Q: The target is a STAS/SEC14 domain-containing protein from Flavobacteriaceae.

Target sequence: MIHSLTNNLLAVHELDIGVFRFYPNLVISEIKEGTVVTFEKALPLFSIGMEYYDMDTSLVYISDRKNSYSIDPTLHMEAKEIFSNLIGYGVVAYNEMSRKIAALEQKFVACPMGVFNSLDEAKIWAQDLLK

Starting nanobody, numbered sequentially: QVQLQESGGGLVQAGGSLRLSCAASGNSTSNLFTGWYRQAPGKEREFVAGIYGEATYYADSVKGRFTISRDNAKNTVYLQMNSLKPEDTAVYYCAANDIRGRKKYWGQGTQVTVSS

Structure prediction before any mutation:
């Protein structure tokens, strides 16, 4: 039986760029509409992640893209350098534009990436990566 | 090496103000993501406000009420807390973070208590 990664919520952080839910091996984000996510904008997120996840903890990140936003493409490489324990980057996309953006991001993502139609699908994928 | 010392905590009535200071000794914090975190009983430590270079960052719960600033000559970061609410009651910790180097420096914490 696959154990749910979301049974033990550590914290919810409402940051300027969005809402972040932290679990023992998983972060789920919902970024605010119209945000441009850069390294500087992500500093609070990285600071919090450094508190919860040591380098021995395998980590999956899921972007739940209920809103439209953009990411500086170099952020993916920078995030992987800071969190070398990141083993998966999942995107939940609800429209064709979001799916196209995710496909473009794939060129910059330095770990396994998945694009899904629902958060439940992304969570199942994350559980499989963490086995 | 950075050592951090918080000051300015205490007891204040709801609607009141406090100013926290975080004095750093050793290396300058101007190149670090420096700021304030708080921990209420039974809760995880949460981000409050931060400063990096000239950029400032706030949790949604404190926007418009709290202001972070820096005096580089004194190597000190300040948190001006206005319109305080009982839910702001917590131990406030100063931290300086070398994000790219994955190094964190923490202060000892200062208690802020907001009575109704």
């Amino acid at each position: 039986m696959i154990h749910s990664l979301t049974n033990n919520l550590l914290a919810v952080h409402e940051l300027d760029i969005g809402v972040f839910r932290f679990y023992p091996n998983l972060v789920i984000s919902e970024i605010k509409e119209g945000t441009v996510v850069t390294f500087e904008k992500a500093l609070p997120l990285f600071s919090i992640g450094m508190e919860y996840y040591d380098m021995d903890t395998s980590l999956v990140y899921i972007s739940d893209r209920k809103n439209s936003y953009s990411i500086d493409p170099t952020l993916h490489m920078e995030a992987k350098e800071i969190f070398s324990n990141l083993i998966g980057y999942g995107v939940v996309a609800y429209n064709e534009m979001s799916r196209k953006i995710a496909a473009l991001e794939q060129k910059f993502v330095a770990c396994p990436m998945g694009v899904f139609n629902s958060l439940d699908e992304a969570k199942i994928w994350a559980q499989d990566l963490l086995k | 090496q950075v050592q951090l010392q918080e000051s300015g905590g205490g007891l204040v009535q709801a609607g009141g103000s406090l100013r926290l200071s975080c004095a750093a000794s050793g290396n300058s914090t101007s190149n670090l993501f420096t700021g304030w975190y708080r921990q209420a009983p039974g809760k995880e430590r949460e981000f409050v406000a931060g400063i990096y270079g000239e950029a400032t960052y706030y949790a949604d719960s404190v926007k418009g009420r709290f202001t972070i600033s820096r005096d580089n000559a004194k190597n000190t970061v300040y948190l001006q807390m206005n319109s305080l609410k009982p839910e702001d009651t917590a131990v406030y910790y100063c931290a300086a973070n070398d994000i790219r180097g994955r190094k964190k420096y923490w202060g000892q914490g200062t208690q802020v208590t907001v009575s109704s």

A: Every structure and binding outcome here comes from computation rather than experiment.

Q: What is the net effect on binding of Y52→E with R102→Q in the nanobody?

A: A large predicted loss. Originally, CDR2's Y52 rests against target L43, while CDR3's R102 contacts target M50, M55, I82 and F83 and hydrogen-bonds to the backbone of Y53 and I82. The candidate cannot be placed reliably. Glutamine may lack arginine's reach, but either substitution could be responsible.

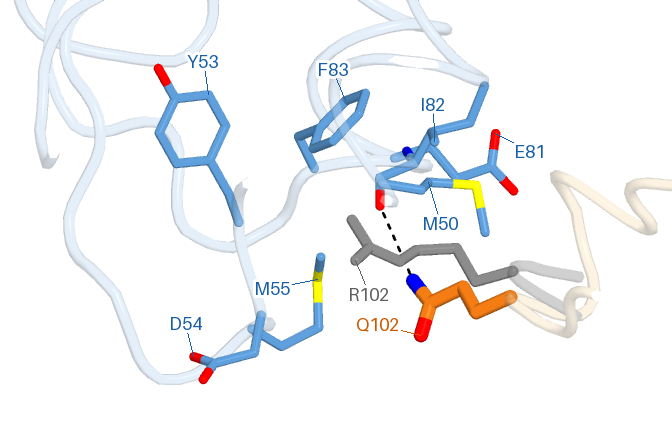
R102→Q near target M50, M55, I82 and F83, with the old side chain gray, the new orange and target residues blue. Dashes in these pictures mark polar contacts in a single prediction; the discussion ignores those that don't recur across predictions.

Q: If we make Y57→E and R100→Y, do we lose affinity?

A: Yes, predicted affinity falls sharply. CDR2's Y57 lies against target E40 and P44, and CDR3's R100 touches target F39 and forms a salt bridge with E78. No dependable complex emerges. Removing a positive charge while adding a negative one plausibly suits this acidic neighborhood poorly.

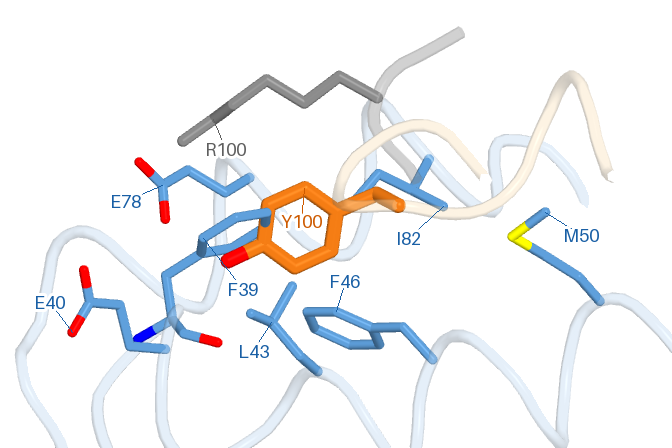
R100→Y overlaid on the earlier pose, near target F39 and E78.

Q: Can I order R100→D alone without worrying about losing binding?

A: No, binding is expected to drop steeply. The candidate's position is uncertain, but aspartate would replace the attraction to target E78 with repulsion, a likely cause.

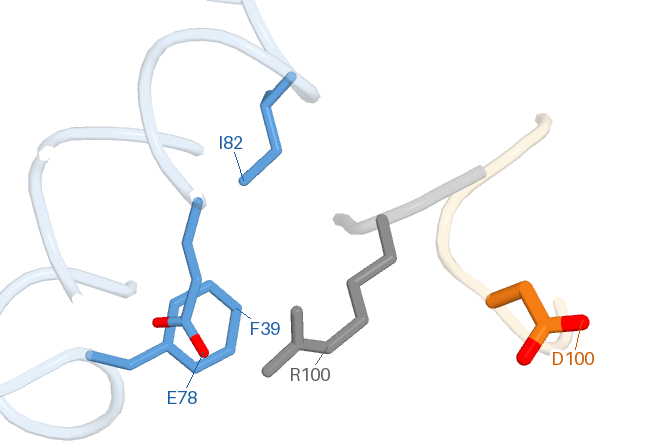
R100→D overlaid on the earlier pose, with target F39, E78 and I82.

Q: Would swapping the starting design for the I99→F, K104→Q candidate improve our hit?

A: Yes, a predicted improvement, making it the current lead. In CDR3, F99 keeps isoleucine's contacts with target L43, F46, S47 and I82 and adds M50, suggesting the ring fills this hydrophobic patch better. Q104 keeps lysine's contact with M50, touches E51 and hydrogen-bonds to the S47 backbone. Nanobody N97 also meets S47, while R100 leaves F39. Neither substitution can take sole credit.

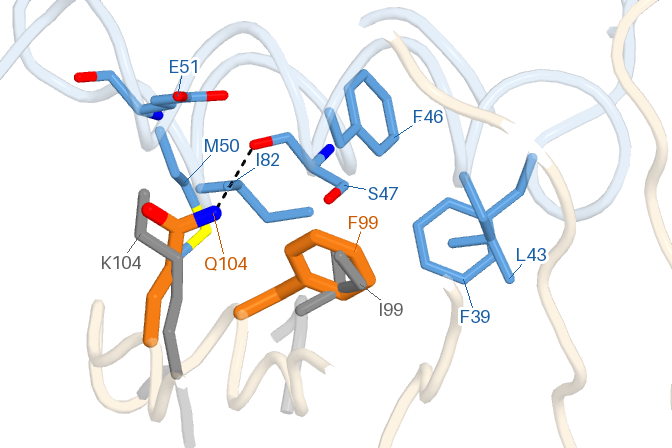
I99→F and K104→Q with target L43, F46, S47, M50, E51 and I82.

Q: What do F99→N and K103→S together do to binding?

A: They bring a large predicted loss, with no clear binding arrangement. CDR3's K103 only grazes target M50, so the likelier cause is trading the F99 ring for a small polar group amid hydrophobic neighbors.

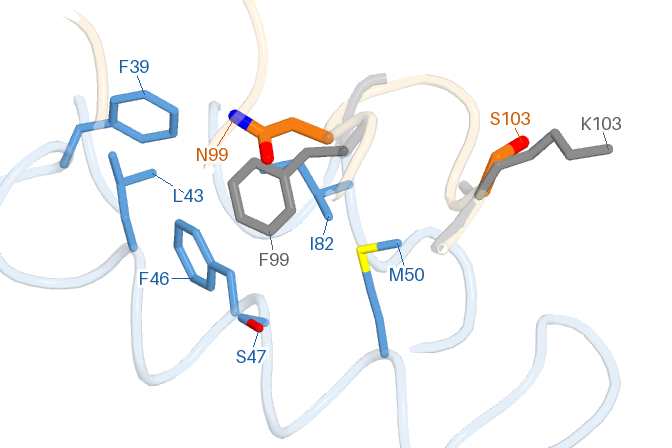
F99→N and K103→S overlaid on the earlier pose, near target L43, F46, M50 and I82.

Q: Do we lose affinity with Y52→W and Q104→R?

A: Yes, heavily, in the prediction. W52 touches target L43 as tyrosine does. R104 keeps the bond to the S47 backbone and adds another to S47 and a salt bridge with E51, but gives up M50, while nanobody N97 loses S47. The new bonds look favorable, so the contacts do not readily explain a drop this large.

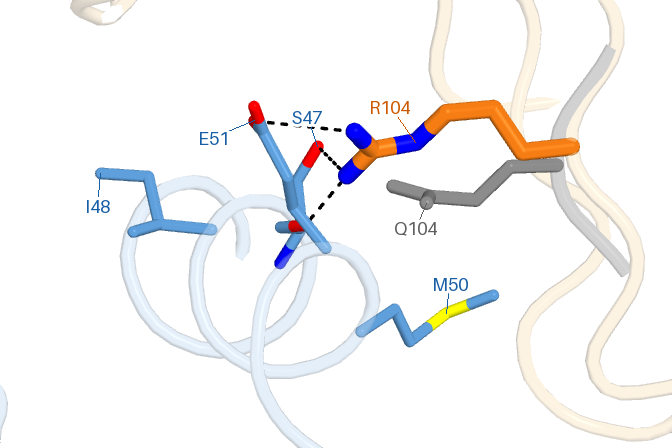
Q104→R with target S47, I48, M50 and E51.

Q: Is D98→Y with F99→H safe to order?

A: No, modelled binding drops sharply, and the complex is ill-defined. CDR3's D98 only brushes target M50. Histidine keeps a ring at 99 but is smaller and more polar, probably a poor match for target L43, F46 and I82. Tyrosine at 98 could also disturb the loop.

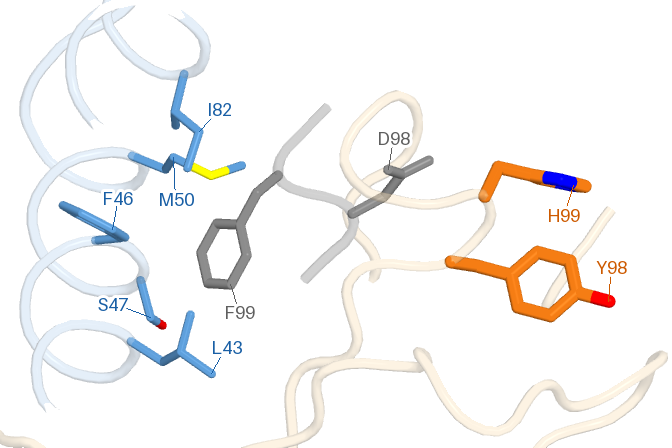
D98→Y and F99→H overlaid on the earlier pose, near target L43, F46, M50 and I82.

Q: Would the Y57→N candidate improve on the current lead?

A: Yes, a large predicted improvement, and it becomes the current lead. Asparagine preserves the hydrogen bond to target E40's backbone and the P44 contact, shedding tyrosine's packing against E40 and L43. Nanobody A55 now meets E40, although R102 loses its packing against I82. The compact side chain may let CDR2 settle closer to the helix.

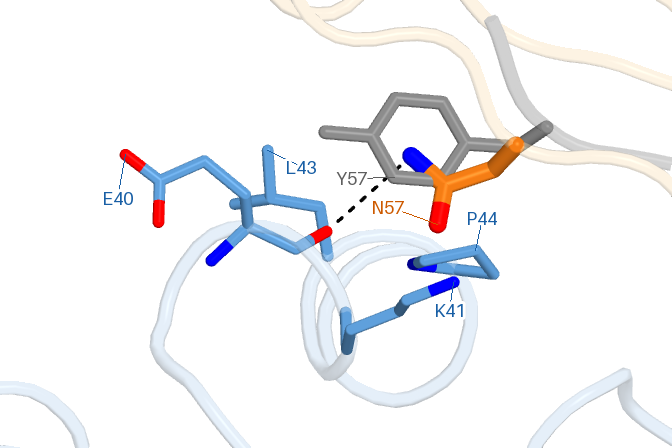
Y57→N with target E40, K41, L43 and P44.

Q: What is the net effect of F33→A with A55→S?

A: A large loss in predicted binding, without a trustworthy complex. CDR1's F33 covers target L43, P44 and S47, a surface alanine is probably too small to span. Serine also alters the side chain touching target E40, so the blame cannot be separated.

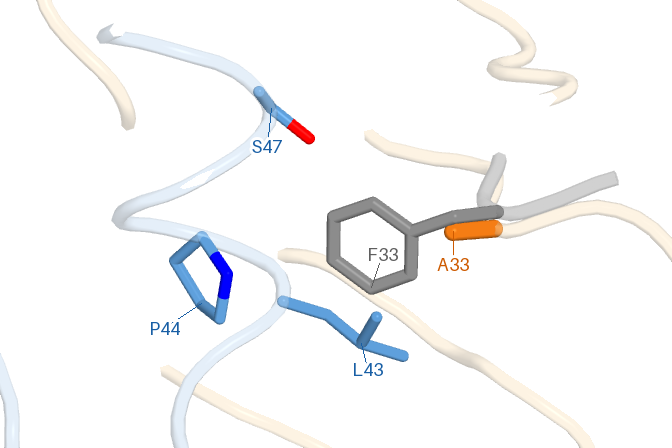
F33→A with target L43, P44 and S47.

Q: If we make N57→Q and F99→Y, does affinity suffer?

A: Yes, computed affinity falls steeply, and the placement is unresolved. Both changes look conservative, but the longer glutamine could upset the bond to target E40, and tyrosine could push a hydroxyl into the hydrophobic patch around target F46 and I82.

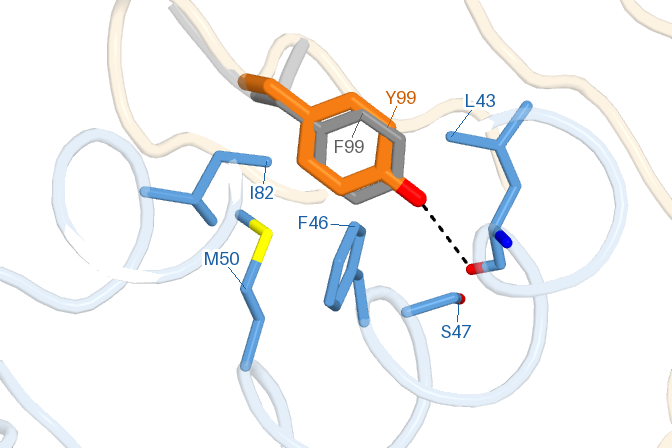
F99→Y with target L43, F46, S47, M50 and I82.

Q: Can I order Y58→L with A59→I without risking binding?

A: Yes, binding is expected to improve, and this becomes the current lead. At the end of CDR2, L58 skims target D16 as tyrosine does. I59 lightly touches target E14 and L15, whereas alanine has no stable partner. Nanobody Y52 also gains target F39. Such faint contacts explain little; a subtle loop shift is possible.

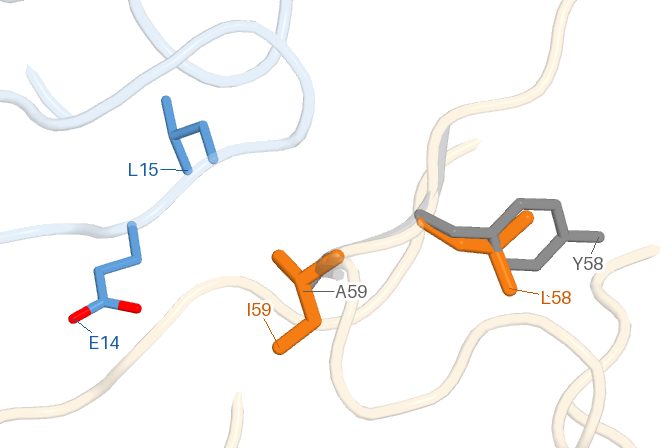
Y58→L and A59→I with target E14 and L15.

Q: Would switching to F33→L with F99→K improve our hit?

A: No, a major predicted setback, with no convincing complex. The two nanobody rings flank target L43 and S47. Leucine offers less surface at 33, and lysine brings a charge into the hydrophobic patch at 99; either could be costly.

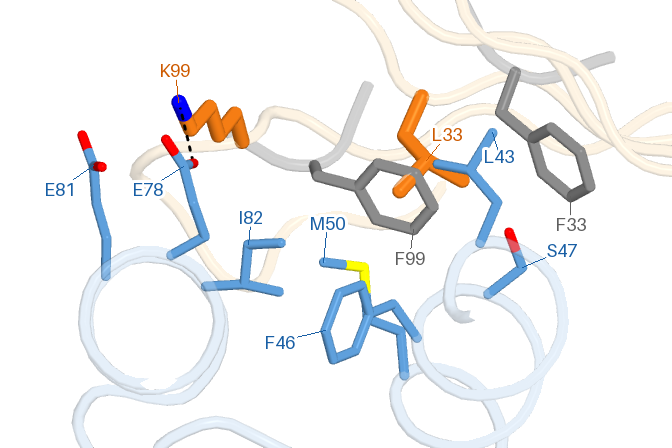
F33→L and F99→K with target L43, F46, S47, M50 and I82.

Q: How does binding change with Y52→H and K103→Y?

A: No net effect is predicted, so the current lead stays. H52 retains target L43 and trades F39 for contact and a hydrogen bond with E40, perhaps an even exchange. Y103, like lysine, only grazes target M50.

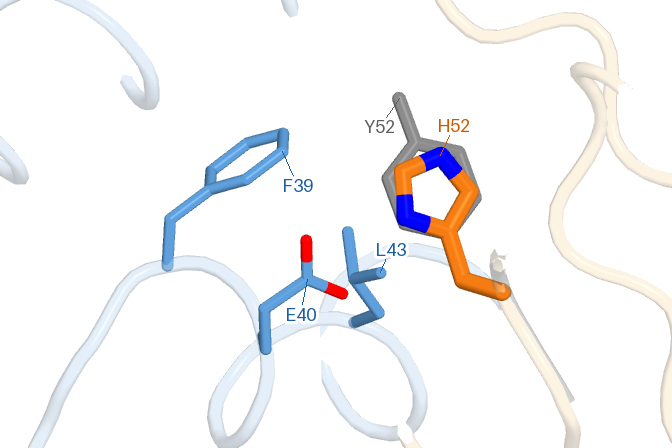
Y52→H with target F39, E40 and L43.

Q: If we make R100→M, do we lose affinity?

A: No, predicted affinity is about the same, and the current lead stands. In this lead R100 has no persistent partner, while methionine touches target E81. The positive charge seems dispensable here, even though aspartate fares badly in the starting design.

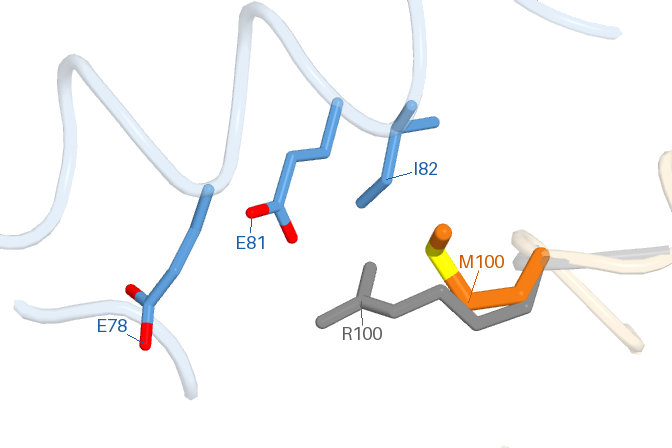
R100→M with target E78, E81 and I82.

Q: Can I order Q104→L and count on keeping binding?

A: No, binding is predicted to fall sharply. Q104 here hydrogen-bonds to the backbone of target S47 and E51 and lies against M50. Leucine's side chain cannot make those bonds and merely brushes E51. Nanobody N97 gains a bond to S47 and contact with M50, apparently too little compensation, and R102 loses F83.

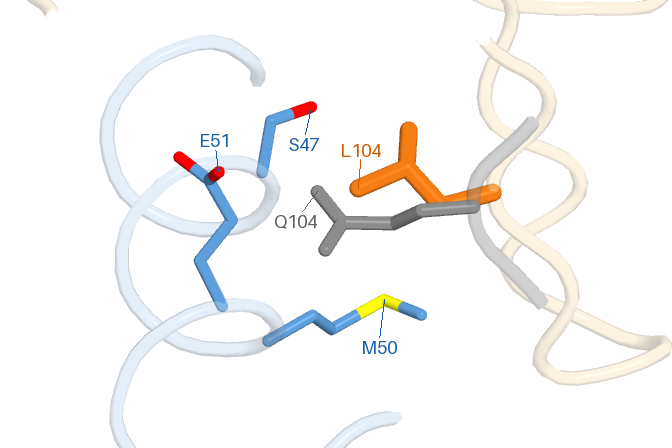
Q104→L with target S47, M50 and E51.

Q: Which design comes out best?

A: The one carrying Y57→N, Y58→L, A59→I, I99→F and K104→Q, with a confidently modelled interface and far better predicted binding than the start.

Final sequence: QVQLQESGGGLVQAGGSLRLSCAASGNSTSNLFTGWYRQAPGKEREFVAGIYGEATNLIDSVKGRFTISRDNAKNTVYLQMNSLKPEDTAVYYCAANDFRGRKQYWGQGTQVTVSS

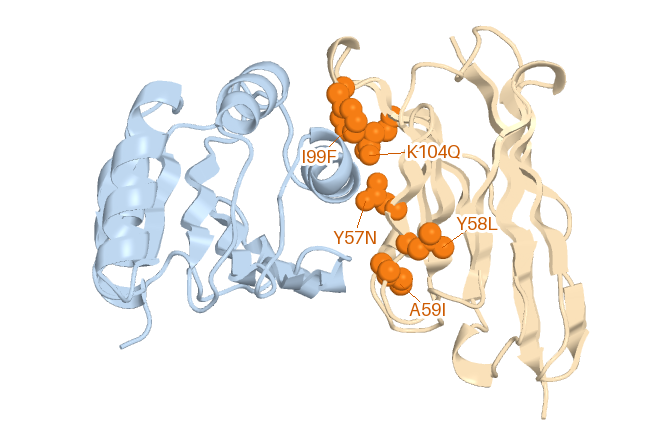
The final complex, with the target pale blue, the nanobody pale orange and side chains differing from the start as orange spheres.

Q: What does this target want from a binder?

A: The predictions favor covering the target helix from F39 to E51 with hydrophobic rings flanked by polar groups. Nanobody F33 covers L43, P44 and S47, while F99 fills the patch around F46, M50 and I82. Compact N57 and Q104 hydrogen-bond to the target backbone, and long R102 reaches M55, F83 and the Y53 and I82 backbone.

The nanobody framework, never varied, adds F47 against target L15 and P44, a Y37 hydrogen bond to S47, and salt bridges from R45, D60 and K63 to target E51, K32 and D16. Aliphatic L58 and I59 are favored as a pair, and there is some latitude at 52, 100 and 103.

Single substitutions argue against aspartate at 100 and leucine at 104. Paired ones, less decisively, argue against polar or charged residues at 99, smaller ones at 33 and shortening R102.